The target is a MalT-like TPR region domain-containing protein from Tulasnella calospora MUT 4182.

Target sequence: MIDSKAEQLYIQSRDLYSGIGDQFGLTQSVWALGEVYWKRKEYSKAEESYIQSRDLYSRIGNQLGLAQSVNALGDVKDIIELETGPFLTNMSWNLGLLHSKQAQYEEAERLVRQASPIYGELGLKERIADCDNLLATICRSREQSLPPGT

Starting binder sequence: SDEGLTEEEKEEKKEMRKILEELKKQVLKQMKELKKKIAKIDANKNPSDISKELKKLREEKLGEYEKNLEKIEKLMKNL

Backbone model:
């Protein structure tokens, strides 16, 4: 889809250089895949590519490429931590709980629904269950606070 | 105000205030760390494109933390 052509071409380039034993061309193709991936916001794939380019530049003795790969790897790891770190997700959970205790159910639901899918991506099963239980409590509280016949 | 509250309600209010104070401390700490990391990128005369993207993302997160701080303060006022 977006940038899939560039990815396919760099994969092909990587495989061709590998086949003819051109380690420099191989390494540059792996580096270029890293660039494609972070620009597409596929940060986990970019991280994998920069790990590979770091190792490849190290093996061929290219100190500039090694330094660039280490720096890019550090930046991409920081982006991943910034995007998937649990702090903001835990904040949404805690604020959702506190809004629910103050009977601010619309905001509480919004915050819990914001946190729940991220906990799913992180594989935090206890937090997913906590979110489900709180949403059920919020739903019951909102129904009980409505006038009869509404 | 605590006037007219049961002992259970007073204890719950105290516990919520404690949680909110801890959240505030954590948000302020995270904001301080983000500001330091942004300043390090700003000190770089020739940042890479991915470093520029990282700075932009950190600035966006800083804005989210500022909104969270406002929510924490509002919740504390309602206690």
């Amino acid at each position: 889809m977006i940038d899939s052509k560039a990815e396919q071409l760099y994969i092909q380039s990587r495989d061709l250089y590998s086949g003819i034993g051109d380690q420099f061309g191989l390494t540059q193709s792996v580096w270029a895949l890293g660039e494609v991936y972070w620009k597409r916001k596929e940060y986990s794939k970019a991280e994998e590519s920069y790990i590979q380019s770091r190792d490849l530049y190290s093996r061929i003795g290219n100190q500039l490429g090694l330094a660039q790969s280490v720096n890019a790897l550090g930046d991409v790891k920081d982006i991943i931590e910034l995007e998937t770190g649990p702090f903001l997700t835990n904040m949404s959970w805690n604020l959702g709980l506190l809004h629910s205790k103050q009977a601010q159910y619309e905001e509480a639901e919004r915050l819990v629904r914001q946190a729940s899918p991220i906990y799913g991506e992180l594989g935090l099963k206890e937090r997913i269950a906590d979110c489900d239980n709180l949403l059920a409590t919020i739903c019951r509280s909102r129904e009980q606070s409505l006038p009869p016949g509404t | 105000s605590d006037e007219g509250l049961t002992e259970e309600e007073k204890e719950e209010k105290k516990e919520m205030r404690k949680i909110l104070e801890e959240l505030k401390k954590q948000v302020l700490k995270q904001m301080k760390e983000l500001k330091k990391k942004i300043a390090k990128i700003d000190a770089n005369k020739n940042p890479s494109d991915i470093s520029k993207e990282l700075k932009k993302l950190r600035e966006e997160k800083l804005g989210e933390y500022e909104k969270n701080l406002e929510k924490i303060e509002k919740l504390m006022k309602n206690l």

Every structure described here, and every gain, loss or lack of change in binding, was computed rather than measured.

Round 1 swapped Ser51Asp, Leu54Ile and Leu79Ile into the starting binder, the initial template, and the result was predicted to bind much more weakly. It could not be placed reliably on the target. In the binder's second helix, Ser51 had hydrogen-bonded to target Asp75, and Leu54 had rested against target Asp75, Asp78 and Ile79. Putting one carboxylate beside another may have caused repulsion.

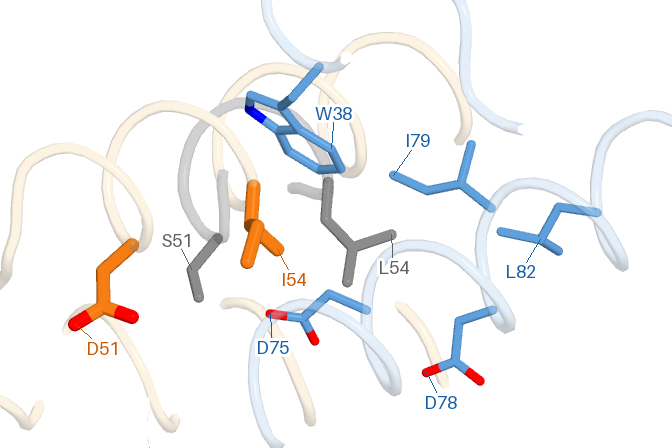
Leu54Ile and Ser51Asp near target Asp75, Asp78 and Ile79, with old side chains gray, new ones orange and target residues blue. The close-ups each come from a single predicted structure, whose polar contacts are dashed; only those that persist from model to model count as bonds in the text.

With Gln30Tyr, Leu57Ala and Lys61Leu, round 2 was expected to give a far weaker binder. No dependable complex emerged. The original side chains had covered a hydrophobic stretch of the target: Gln30 at Phe87, Leu57 at Ile79, and Lys61 at Leu82 and Leu88. Alanine may have left Ile79 uncovered.

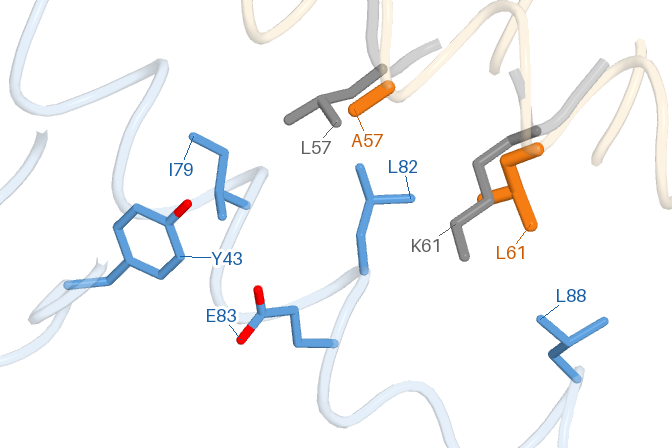
Lys61Leu and Leu57Ala beside target Ile79, Leu82 and Leu88.

Round 3 combined Ser48Asn, Asp49Glu and Glu53Asp, and predicted binding was weaker. Binder residues 49 and 53 still touched target Trp38. However, binder Ile50 traded target Val76 and Ile79 for target Tyr50, suggesting that this end of the helix sat differently.

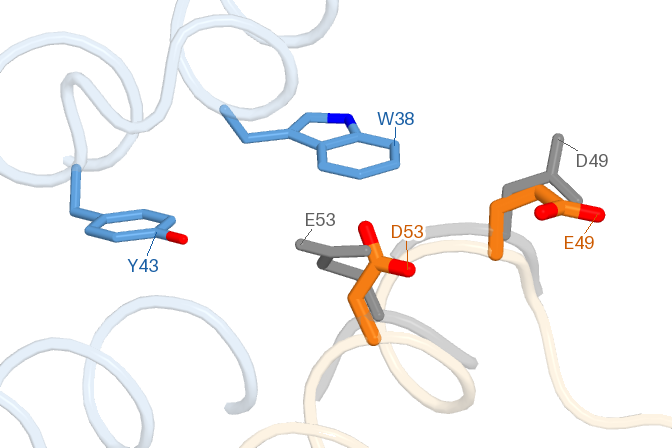
Glu53Asp and Asp49Glu with target Trp38 and Tyr43.

Gln30Phe, Tyr65Gln and Asn78Thr left predicted binding about the same in round 4, and the template was kept. Binder Phe30 spread over target Leu82, Phe87 and Leu88, while Gln65 gave up most of the tyrosine's contact with that patch. Binder Thr78 lost the hydrogen bond to target Gln102. Gains and losses may have cancelled.

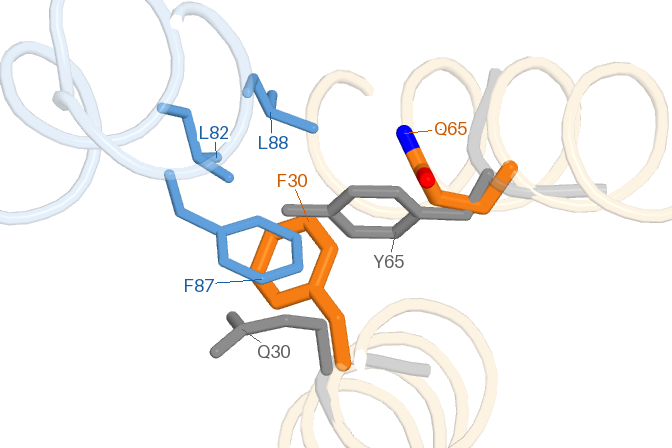
Gln30Phe and Tyr65Gln at target Leu82, Phe87 and Leu88.

The round 5 variant, Glu12Phe with Arg58Lys and Lys61Gln, was predicted to bind far more weakly. Its position on the target was uncertain. Binder Glu12 and Arg58 had formed salt bridges with target Lys101 and Asp78, respectively. Phenylalanine cannot make such a pair, though lysine can.

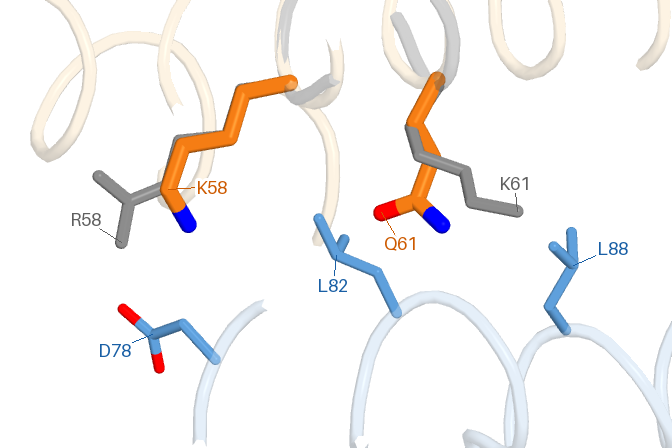
Lys61Gln and Arg58Lys near target Asp78, Leu82 and Leu88.

Round 6 brought Ile19Ala, Gln26Ser and Ile50Val, for an expected weaker binder. All three side chains shrank. Binder Ser26 still met target Phe87, but Val50 kept only target Trp38 and Asp75, losing Val76 and Ile79. Valine seemed too short for this pocket.

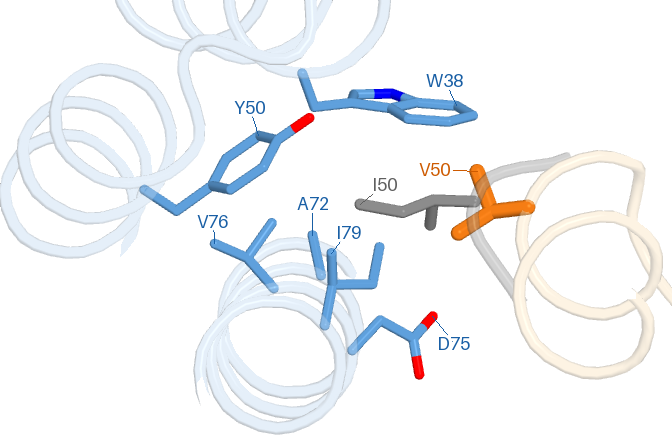
Ile50Val among target Trp38, Asp75, Val76 and Ile79.

In round 7, Ile19Leu, Ile50Phe and Tyr65Asp made little difference to predicted binding and were not adopted. Binder Leu19 settled onto target Leu98, and Phe50 fitted among target Trp38, Ala72, Asp75 and Ile79. Perhaps offsetting this, Asp65 only grazed target Phe87 and Leu88, and binder Ser51 lost its hydrogen bond.

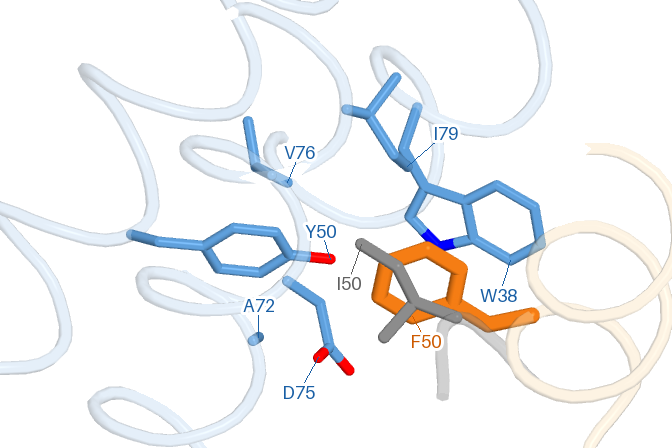
Ile50Phe among target Trp38, Ala72, Asp75 and Ile79.

Glu12Lys, Asp49Asn and Leu57Gln made round 8 a much weaker binder in the prediction. Binder Lys12 could not pair with the like-charged target Lys101. Gln57 exchanged hydrophobic contact with target Ile79 for a hydrogen bond to target Tyr43, and the binder's hydrogen bonds to target Gln102 disappeared. The new polar contact apparently did not repay these losses.

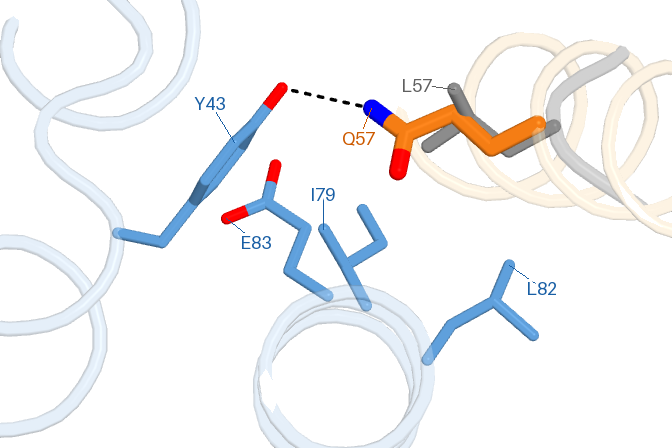
Leu57Gln with target Tyr43 and Ile79.

Round 9 introduced Met16Ile, Asp49Glu and Lys61Arg; the design was predicted to bind more tightly and became the template. Binder Arg61 kept lysine's contacts with target Leu82 and Leu88 and added a hydrogen bond to the Leu82 backbone. That offers a plausible explanation, although no swap was tested alone. In the first helix, Ile16 retained target Leu98 but lost Lys101 and Gln102, while binder Glu49 stayed on target Trp38.

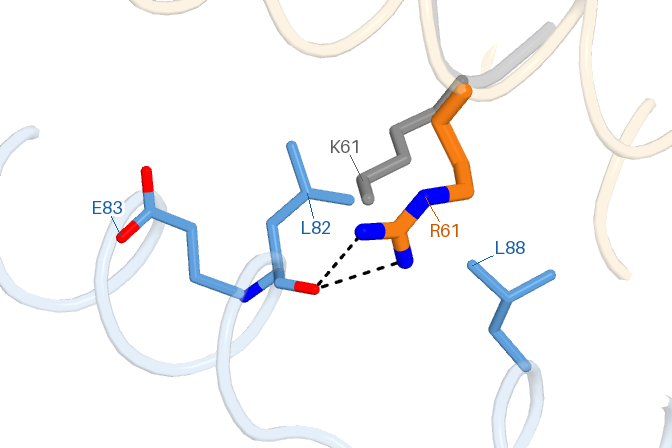
Lys61Arg beside target Leu82, Glu83 and Leu88.

Ser48Arg, Ile50Leu and Ile72Ala followed in round 10, with binding predicted to be weaker than the template's. Arg48, in a binder loop, gained a salt bridge to target Asp75, and Leu50 reached target Ala72 in place of Ile79. However, binder Ala72 lost its light touch on target Met91 and Leu95, and other contacts with target Phe87, Leu88 and Leu95 lapsed. Loosening there may have outweighed the charge pair.

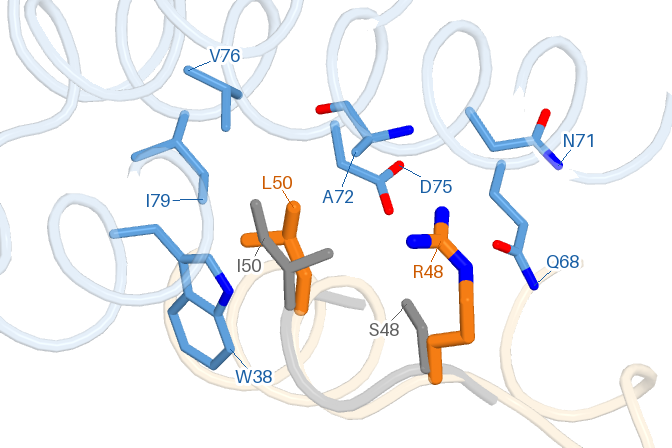
Ile50Leu and Ser48Arg near target Trp38, Ala72 and Asp75.

For round 11, Glu12Phe, Leu34Arg and Lys71Gln gave what was expected to be a far weaker binder. The modelling settled on no trustworthy arrangement. The swaps removed the charges that had paired binder Glu12 with target Lys101 and binder Lys71 with target Glu107, and put a charge near hydrophobic target Leu82.

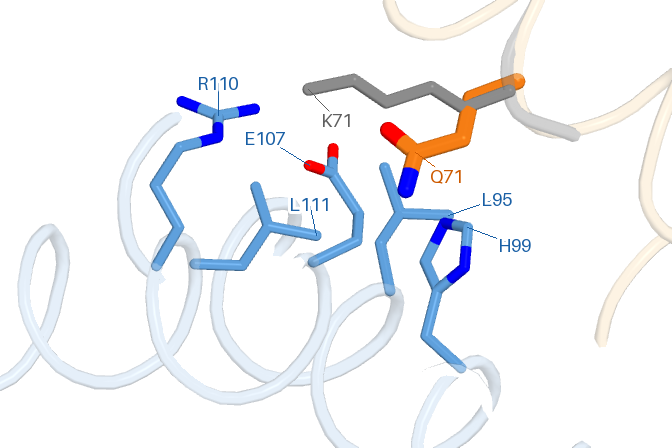
Lys71Gln, overlaid on the template's pose, near target Leu95, Glu107 and Arg110.

Round 12 tried Val27Leu, Ile50Leu and Asn68Val, which yielded an expected stronger binder and the next template. Binder Leu50 contacted target Trp38, Ala72, Asp75 and Val76, and binder Glu53 formed a salt bridge with target Lys41, but both had also happened in round 10. Val68 offered target Met91 a nonpolar partner while letting go of Leu95. Leu27 merely brushed target Phe87 and Met91, and binder Lys71 lost its salt bridge, so the contacts did not clearly explain the gain.

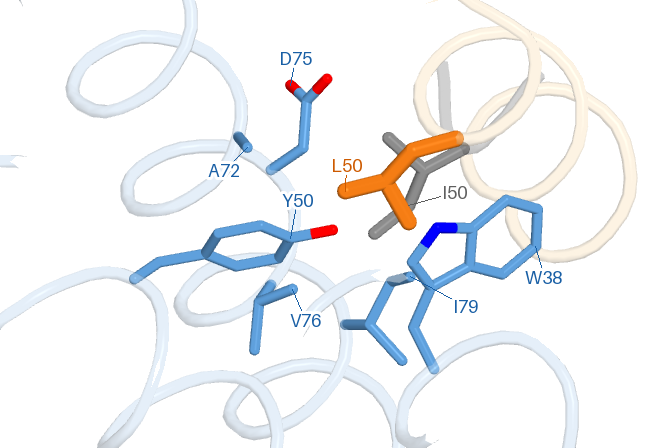
Ile50Leu among target Trp38, Ala72, Asp75 and Val76.

After Leu23Tyr, Leu50Tyr and Tyr65Phe in round 13, predicted binding was much weaker. No reliable binding mode was found. Binder Leu23 had lain against target Met91 and Asn94, and Leu50 in the pocket by target Trp38. Tyrosine's bulk and hydroxyl may have fitted poorly at either site, though phenylalanine had been accommodated at 50.

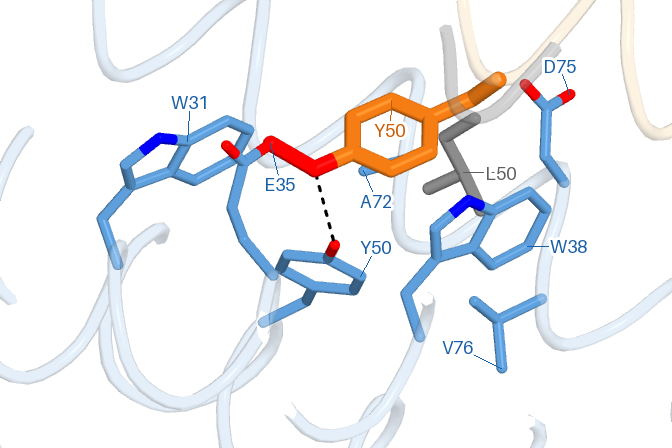
Binder Leu50Tyr near target Trp38, Ala72, Asp75 and Val76.

The swaps of round 14, Leu54Trp, Arg61Phe and Ile72Met, were predicted to make the design bind far more weakly. The binder shifted on the target. Its Trp54 touched only target Ile79, Phe61 lost the backbone hydrogen bond, and Leu50 left target Trp38 and Ala72. The large rings may have displaced the helix, despite Met72's closer contact with target Met91 and Leu95.

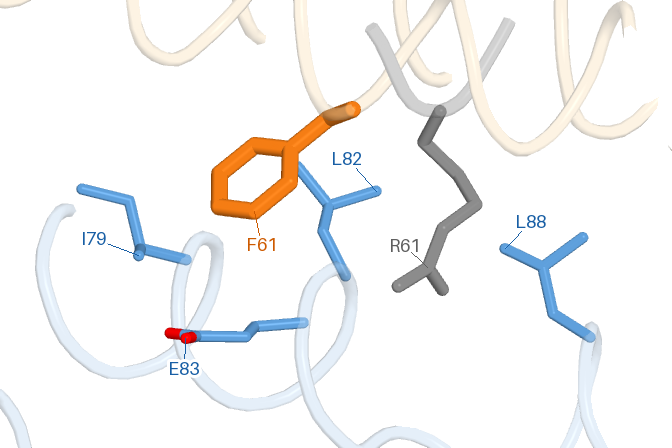
Arg61Phe beside target Ile79, Leu82 and Glu83.

Round 15 combined Leu20Asp, Leu50Val and Ser51Asn into an expected much weaker binder. Binder Asp20 hardly reached target Leu98, a poor partner for a charge. Val50 lost target Ala72 and Val76, again seeming too small, and Asn51 did not reproduce serine's hydrogen bond to target Asp75.

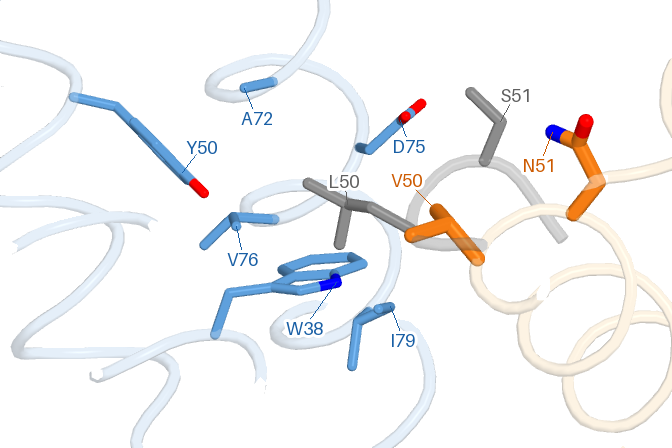
Leu50Val and Ser51Asn near target Trp38, Ala72, Asp75 and Val76.

With Leu20Asn, Leu50Lys and Leu54Ile, the round 16 design was predicted to bind more weakly. Binder Asn20 stayed on target Leu98, and Ile54 exchanged target Asp78 for Trp38. Lys50 formed a salt bridge with target Glu35 but abandoned target Ala72, Asp75 and Val76, and binder Ser51 lost its hydrogen bond. Filling the pocket probably mattered more than the added charge pair.

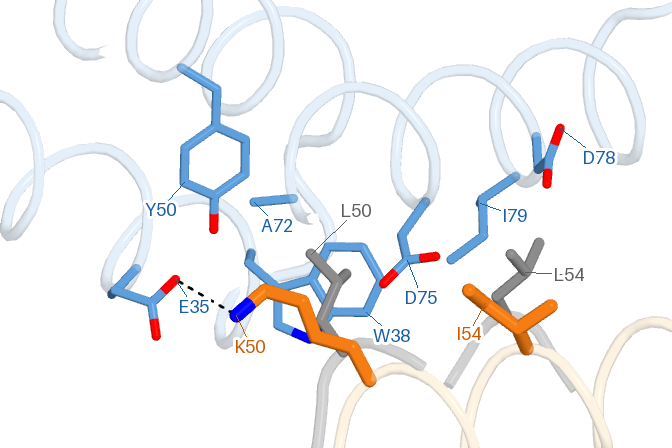
Leu50Lys and Leu54Ile with target Glu35, Trp38, Asp75 and Ile79.

Round 17 made the swaps Leu23Phe, Gln26His and Tyr65Arg, and a far weaker binder was expected. The complex could not be modelled with confidence. In the template, Leu23 had met target Met91 and Asn94, Gln26 target Phe87, and Tyr65 target Phe87 and Leu88. Crowding or charge on this largely hydrophobic surface may have been responsible.

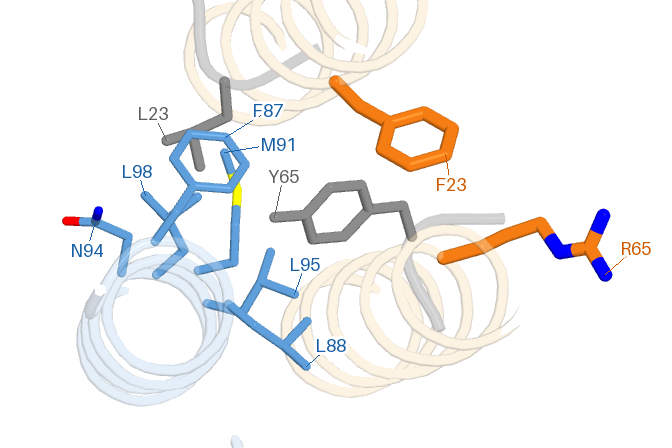
Leu23Phe and Tyr65Arg, overlaid on the template's pose, near target Phe87, Leu88, Met91 and Asn94.

The round 12 template was the best design overall and was predicted to bind more tightly than the start. It carried Met16Ile, Val27Leu, Asp49Glu, Ile50Leu, Lys61Arg and Asn68Val.

Final binder sequence: SDEGLTEEEKEEKKEIRKILEELKKQLLKQMKELKKKIAKIDANKNPSELSKELKKLREERLGEYEKVLEKIEKLMKNL

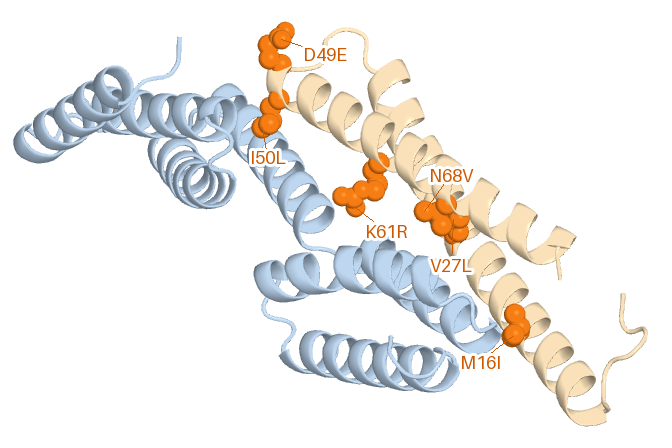
The final complex, with the target pale blue, the binder pale orange and side chains differing from the start as orange spheres.

The predictions favored continuous nonpolar cover of the target's helices, though grouped swaps leave each position's preference an inference. Binder position 50 suited leucine or isoleucine in the pocket by target Trp38 and Val76, with phenylalanine tolerated. Leucines at 54 and 57 covered target Ile79, and aliphatic residues at 16, 20, 23 and 68 covered target Met91 and Leu98. An aromatic ring at 65, or possibly 30, suited target Phe87 and Leu88.

Among polar binder residues, the predictions favored Ser51 for target Asp75, Arg58 for target Asp78, Glu53 for target Lys41, and Arg61 for the target's Leu82 backbone. They argued against valine, lysine or tyrosine at 50, large rings at 23 or 54, small or polar residues at 57, uncharged residues at 61, and replacing Glu12. New salt bridges did not appear to compensate for lost hydrophobic packing.